How can a small helical protein grip a surface where oily, aromatic and charged side chains lie side by side? Covering a nonpolar patch is usually favorable, but a polar group stripped of its water needs a new partner. A 92-residue minibinder faces this problem on the zinc resistance-associated protein homolog from Nitratidesulfovibrio vulgaris.

Target sequence: RGHGNYHGQGQMMGQAYEALTPEKQAKFDSLIDAFNTKVTPLRDKLWAKHTELNALSSNPNTKPEDIRKLTDEITALRTQYRTEAANLDASMQKEVGIKTHFATMGHRGMGGMGGGCGMMGGKGGMGSGMMQMHDGEGPHRGQNM

Starting design: PPPGEFSPEQLQAYEEPQQRVQFRQILEEIVALAAGKRSPAGIRRLRERVAREVEPRNPELGELFTEMLEYVRKGSVSQVEMLRIPVDEALD

Predicted starting complex, target first:
């Protein structure tokens, strides 16, 4: 496990925060608070849609088009969230004087994707993500039923 | 059930709705603990749950939750909220 090298977004941001003056820390806190207020409705909608996706994915009668529509809506909400995160990055640079990458933090680790390898190879965002979920190719689960 | 020839990304996408719900519930408990009474027992219980239920599936997220819980212990609410950003991204 590379968690010592992982250094997490949290560890990096915590160290940067601790190095700030109290005035800059207060500004940081205010920007985070404003950001969270703005994205609360997006979080709520994303939560509801992921819950619906779970229900539809568990129903063998679900039509593939319904899954696609729901994932498209989730993607659109994620895009709005990332836009707000990009605005936060700009405000952090301008008002606090630190460079943050909240808008692009999703490229590492990939939610427990297997391997810890470069499944993220390809354009940009070649993160140092950990792919802890290995080959999910355990037992064959073909469509032979 | 999905085809047996799914790539690792496809298999993860198929399984993630269940994990996403579970991990989201853990996140909400951490956030609620930060906003309310931050008991040492509550913090310890969530750390143990993270080690048991999150770390084996997603070590990076487990590390984030553990860092969030450390900031809960310290009373640093804005740092807990800041760490929610990468967690939200990991959870979609």
């Amino acid at each position: 496990r590379g968690h010592g090298n992982y250094h997490g977004q949290g560890q990096m941001m915590g160290q940067a925060y601790e190095a700030l003056t109290p005035e800059k820390q207060a500004k940081f806190d205010s920007l985070i608070d404003a950001f969270n207020t703005k994205v609360t409705p997006l979080r709520d909608k994303l939560w509801a849609k992921h819950t619906e996706l779970n229900a539809l994915s568990s129903n063998p009668n679900t039509k593939p088009e319904d899954i696609r529509k729901l994932t498209d809506e989730i993607t659109a909400l994620r895009t709005q969230y990332r836009t707000e995160a990009a605005n936060l990055d700009a405000s952090m640079q301008k008002e606090v004087g630190i460079k943050t990458h909240f808008a692009t933090m999703g490229h590492r680790g990939m939610g427990g994707m297997g391997g810890g390898c470069g499944m993220m190879g390809g354009k940009g965002g070649m993160g140092s993500g950990m792919m802890q979920m290995h080959d999910g190719e355990g037992p064959h689960r073909g469509q032979n039923m | 059930p999905p085809p047996g020839e799914f790539s690792p990304e496809q298999l993860q996408a198929y399984e993630e709705p269940q994990q996403r719900v579970q991990f989201r519930q853990i996140l909400e408990e951490i956030v609620a603990l930060a906003a309310g009474k931050r008991s040492p027992a509550g913090i310890r219980r969530l750390r143990e749950r993270v080690a048991r239920e999150v770390e084996p599936r997603n070590p990076e997220l487990g590390e984030l939750f553990t860092e969030m819980l450390e900031y809960v212990r310290k009373g640093s609410v804005s740092q807990v909220e800041m760490l929610r950003i990468p967690v939200d991204e990991a959870l979609d």

Every structure and binding outcome here is computed, not measured. Each candidate is built on, and compared with, the working design, the best one so far.

## Candidate 1

Problem: What happens when P17→F puts an aromatic ring on the binder's first helix?

Solution: Computed binding goes up. Proline touches only the target's N54, whereas phenylalanine also reaches W47, H50 and T51. The larger ring probably buries more surface, though the binder also shifts and gains hydrogen bonds elsewhere. This becomes the working design.

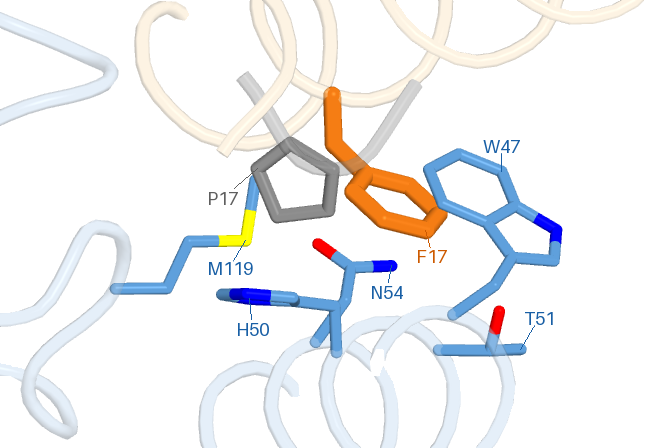
P17→F beside target W47, H50, T51 and N54, with the old side chain gray, the new one orange and target residues blue. The close-ups each come from a single predicted structure, whose polar contacts are dashed; the discussion ignores those that don't recur across predictions.

## Candidate 2

Problem: How does helix 4 respond to S78→A/I85→Y?

Solution: Computed binding drops sharply, and no reliable complex emerges. Binder S78 normally hydrogen-bonds to target D29, while I85 rests against target F35 and F102. Alanine lacks the hydroxyl and tyrosine may crowd the rings, so either could be responsible.

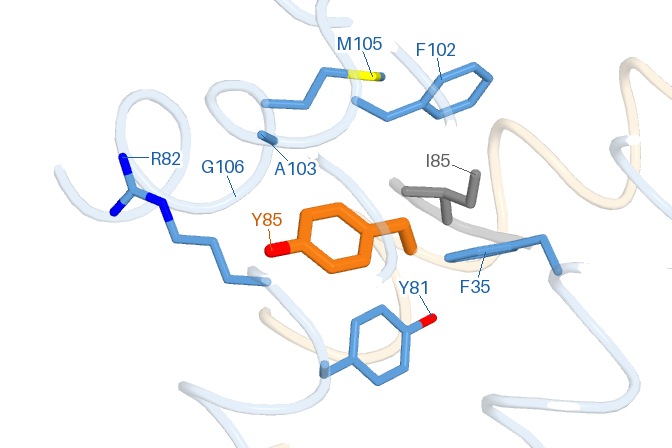
I85→Y near target F35 and F102.

## Candidate 3

Problem: What follows from removing two helix 1 charges with E15→N/E16→V?

Solution: This is a poorer predicted binder. Neither glutamate has a lasting partner, while their replacements make backbone hydrogen bonds with target G142 and Q143. However, binder F17 and V21 leave target W47, and the new contacts apparently fail to repay the rearrangement.

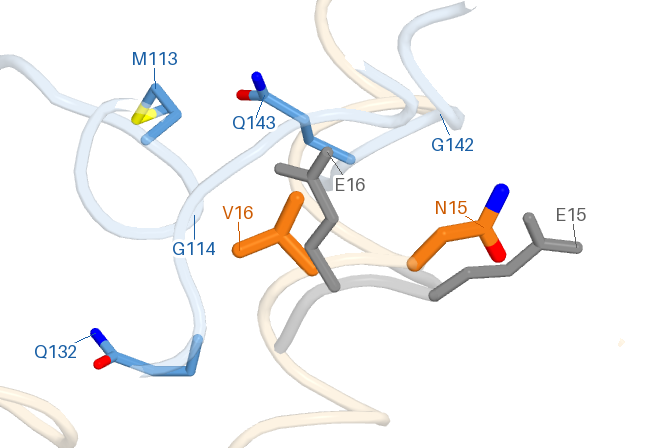
E15→N/E16→V near target G114, G142 and Q143, with the old binder laid onto the new pose.

## Candidate 4

Problem: What does a positive charge, Q79→K, do on helix 4?

Solution: It is predicted to impair binding. Lysine keeps glutamine's contact with target Y17 and adds a salt bridge to E18, but the binder moves and its F17 and V21 lose target W47. A new salt bridge need not mean a net gain.

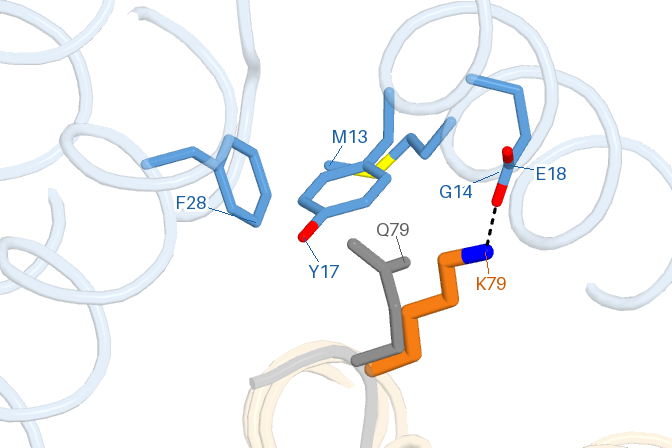
Q79→K beside target Y17 and E18.

## Candidate 5

Problem: Does trimming a helix 1 side chain with E9→A matter?

Solution: Computed binding is about the same. Unlike the glutamate, alanine meets target D135 and E137, while binder Y71 and D92 lose hydrogen bonds. Gains and losses may cancel.

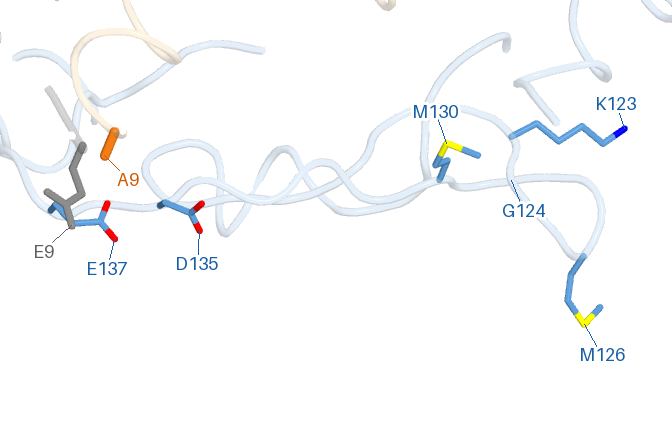
E9→A near target D135 and E137.

## Candidate 6

Problem: What if E60→R/E63→Q makes helix 3 less acidic?

Solution: Predicted binding hardly moves. Binder position 60 trades target Y6 for a hydrogen bond to the M105 backbone, and position 63 gives up its bond to target H7 to lie against Y6. This looks like an even exchange, and it is not kept.

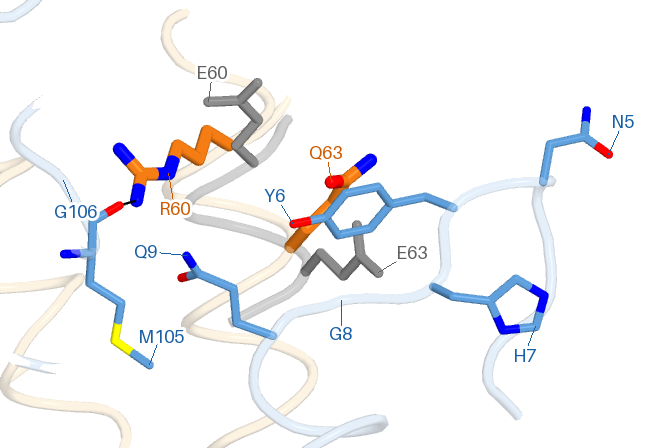
E60→R/E63→Q near target Y6, H7 and M105.

## Candidate 7

Problem: How does E9→A/Y71→F/P86→S, spanning helices 1, 3 and 4, fare?

Solution: It is a far poorer predicted binder, with no dependable placement on the target. E9→A is neutral alone, which points toward the other mutations. Phenylalanine lacks the hydroxyl that lets Y71 bond to the backbone of target G10 and G14, and serine offers less nonpolar surface than proline to target Y6 and M105. Their effects cannot be separated.

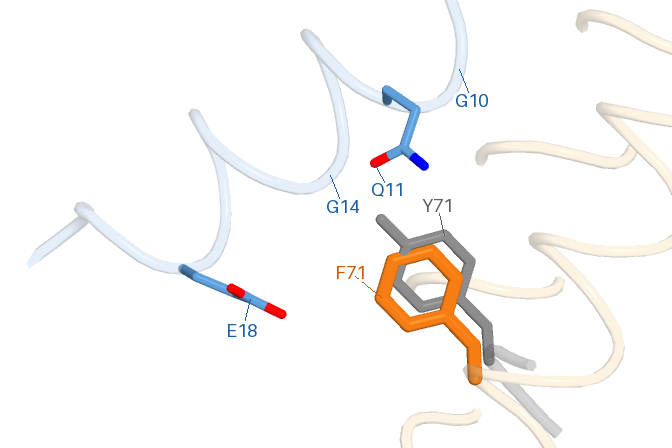
Y71→F beside target G10 and G14.

## Candidate 8

Problem: What comes of P1→N/Q12→H/P86→L, at the binder's N-terminus and in helices 1 and 4?

Solution: Computed binding holds level. Neither the asparagine nor the histidine settles against the target. Leucine keeps proline's contacts with target Y6 and M105 and adds Q9, suggesting room for another nonpolar side chain here.

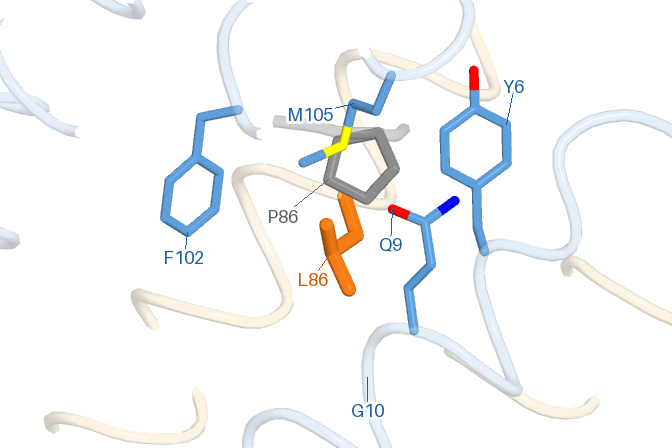
P86→L near target Y6, Q9 and M105.

## Candidate 9

Problem: What is the effect of F17→A/M82→R, in helices 1 and 4?

Solution: Computed binding falls steeply, leaving the arrangement of the complex uncertain. Alanine removes the ring that covers target W47 and H50. Arginine brings a charge where methionine nestles against nonpolar target M13 and F102. Both are plausible causes.

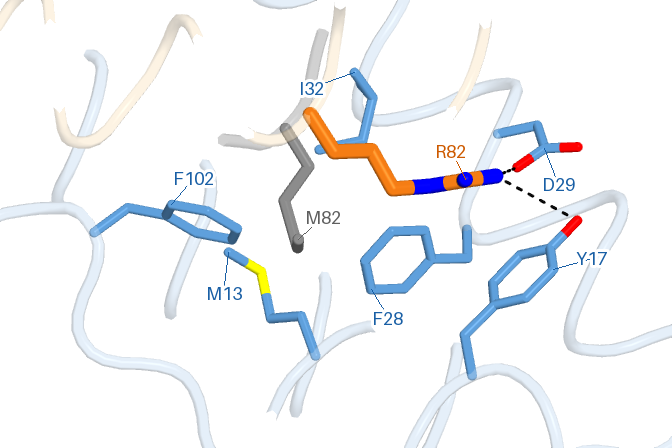
M82→R near target M13, F28, I32 and F102.

## Candidate 10

Problem: What does a greasier side chain, Q19→L, do on helix 1?

Solution: Predicted binding is essentially unchanged. Leucine finds target M119 where glutamine has no regular partner, but binder D92 loses its bond to target H50. M119 lies in a glycine-rich loop, perhaps too mobile to offer much grip.

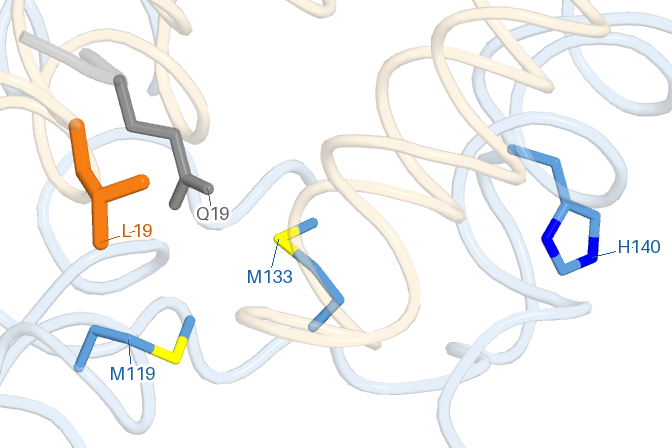
Q19→L beside target M119.

## Candidate 11

Problem: How does a longer, polar side chain, A90→Q, suit helix 4?

Solution: It makes little difference to computed binding. Alanine grazes target M110, while glutamine reaches Y6 and H140. Losses elsewhere, including binder Y71's bond to target G14, may offset this.

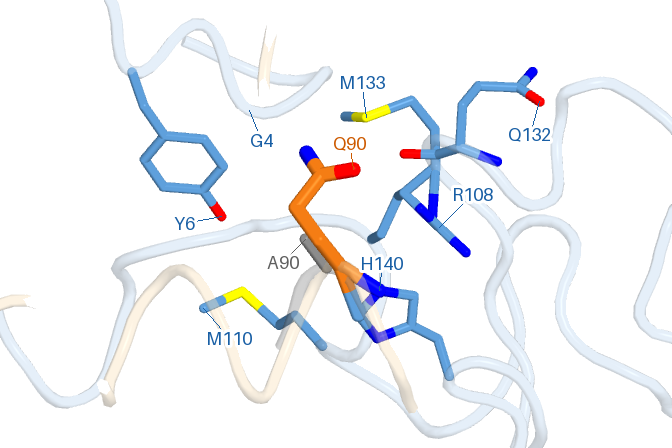
A90→Q near target Y6, M110 and H140.

## Candidate 12

Problem: What if A13→E/E15→Q moves a negative charge along helix 1?

Solution: Computed binding stays roughly where it is. Binder position 13 exchanges a glancing contact with target N54 for a salt bridge to K123, another loop residue, and position 15 remains unengaged. The working design still carries only P17→F.

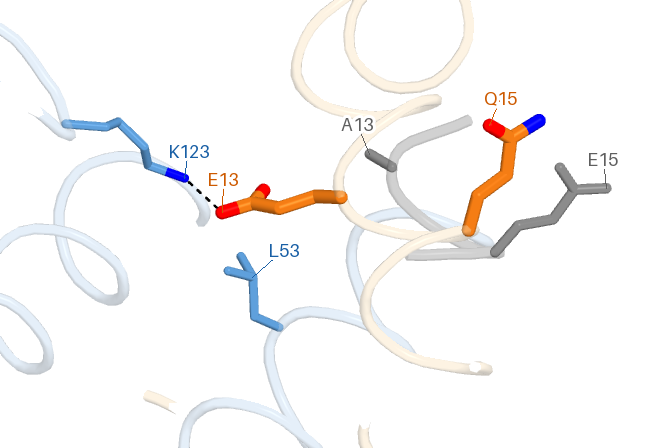
A13→E/E15→Q near target L53 and K123, with the old binder laid onto the new pose.

## Candidate 13

Problem: What results from A13→L/E15→Q/M82→L, in helices 1 and 4?

Solution: The set is predicted to impair binding severely, and no trustworthy complex forms. Binder positions 13 and 15 have little contact to lose, so suspicion falls on M82. Branched leucine may fit against target M13 and F102 less well than flexible methionine, although that mutation is not tested alone.

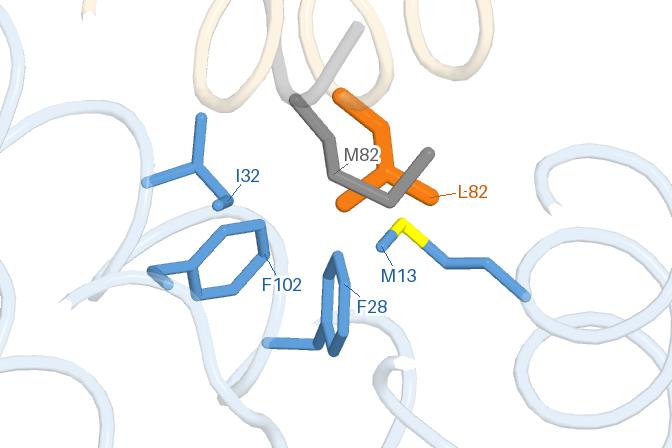
M82→L among target M13, F28, I32 and F102.

## Candidate 14

Problem: How does E60→R/D92→N, in helix 3 and at the binder's C-terminus, compare?

Solution: Computed binding goes up slightly. Position 60 leaves target Y6 and only brushes G106. Position 92 loses its salt bridge to target R78 but meets L46, and bonds to H50 through its own backbone. These contacts do not clearly explain the gain. Both mutations enter the working design.

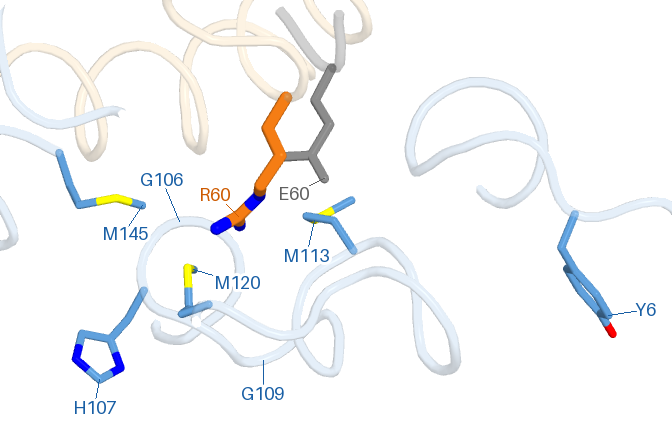
E60→R near target Y6 and G106.

## Candidate 15

Problem: What does S76→R/Q79→L/E81→L do in helix 4 and the loop before it?

Solution: It is predicted to improve binding. Where serine has no stable partner, arginine lies against target Y17 and forms a salt bridge with E18. Binder L79 keeps target Y17 and adds F28, while L81 replaces a hydrogen bond to target N36 with packing against I32 and N36. Fuller nonpolar coverage with a charge pair at its rim probably helps, but no single mutation can take the credit. All three are kept.

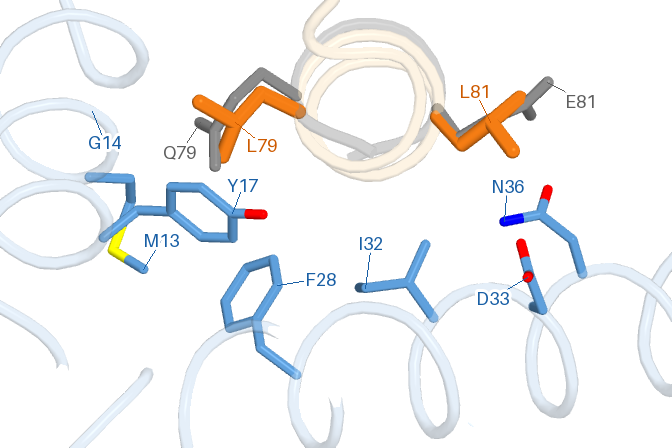
Q79→L/E81→L beside target Y17, F28, I32 and N36.

## What this target wants

The best design overall carries P17→F/E60→R/S76→R/Q79→L/E81→L/D92→N and is a far better predicted binder than the start, with a confidently modelled interface.

Final design: PPPGEFSPEQLQAYEEFQQRVQFRQILEEIVALAAGKRSPAGIRRLRERVAREVEPRNPRLGELFTEMLEYVRKGRVSLVLMLRIPVDEALN

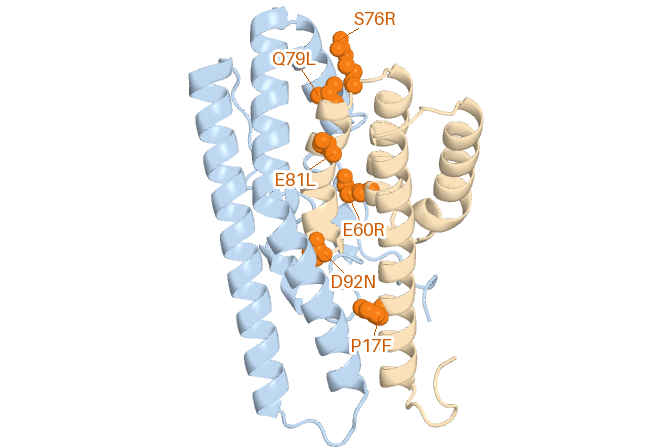
The final complex, with the target pale blue, the binder pale orange and side chains that differ from the start as orange spheres.

The predictions favor a nonpolar face on binder helix 4, where L79, L81, M82, I85 and P86 cover target M13, Y17, F28, I32, F35, F102 and M105. Polar pairs border it: binder R76 with target E18, S78 with target D29, D88 with target R43 and Y81, and E89 with target R82.

On helix 1 they favor an aromatic ring at position 17, the only gain traced to a single mutation. In the final model it lies against target H50, T51 and N54, while binder R20, V21 and R24 cover target W47. From helix 3, binder Y71 bonds to the backbone of target G10.

The predictions disfavor lysine at binder position 79 and the pair E15→N/E16→V. They also argue for keeping F17, Y71, S78, M82 and I85 and for leaving position 86 nonpolar, though the large losses there all come from combined mutations. Extra contacts with the target's glycine-rich loop and tail bring no predicted gain, so the models favor a close fit to its helical surface instead.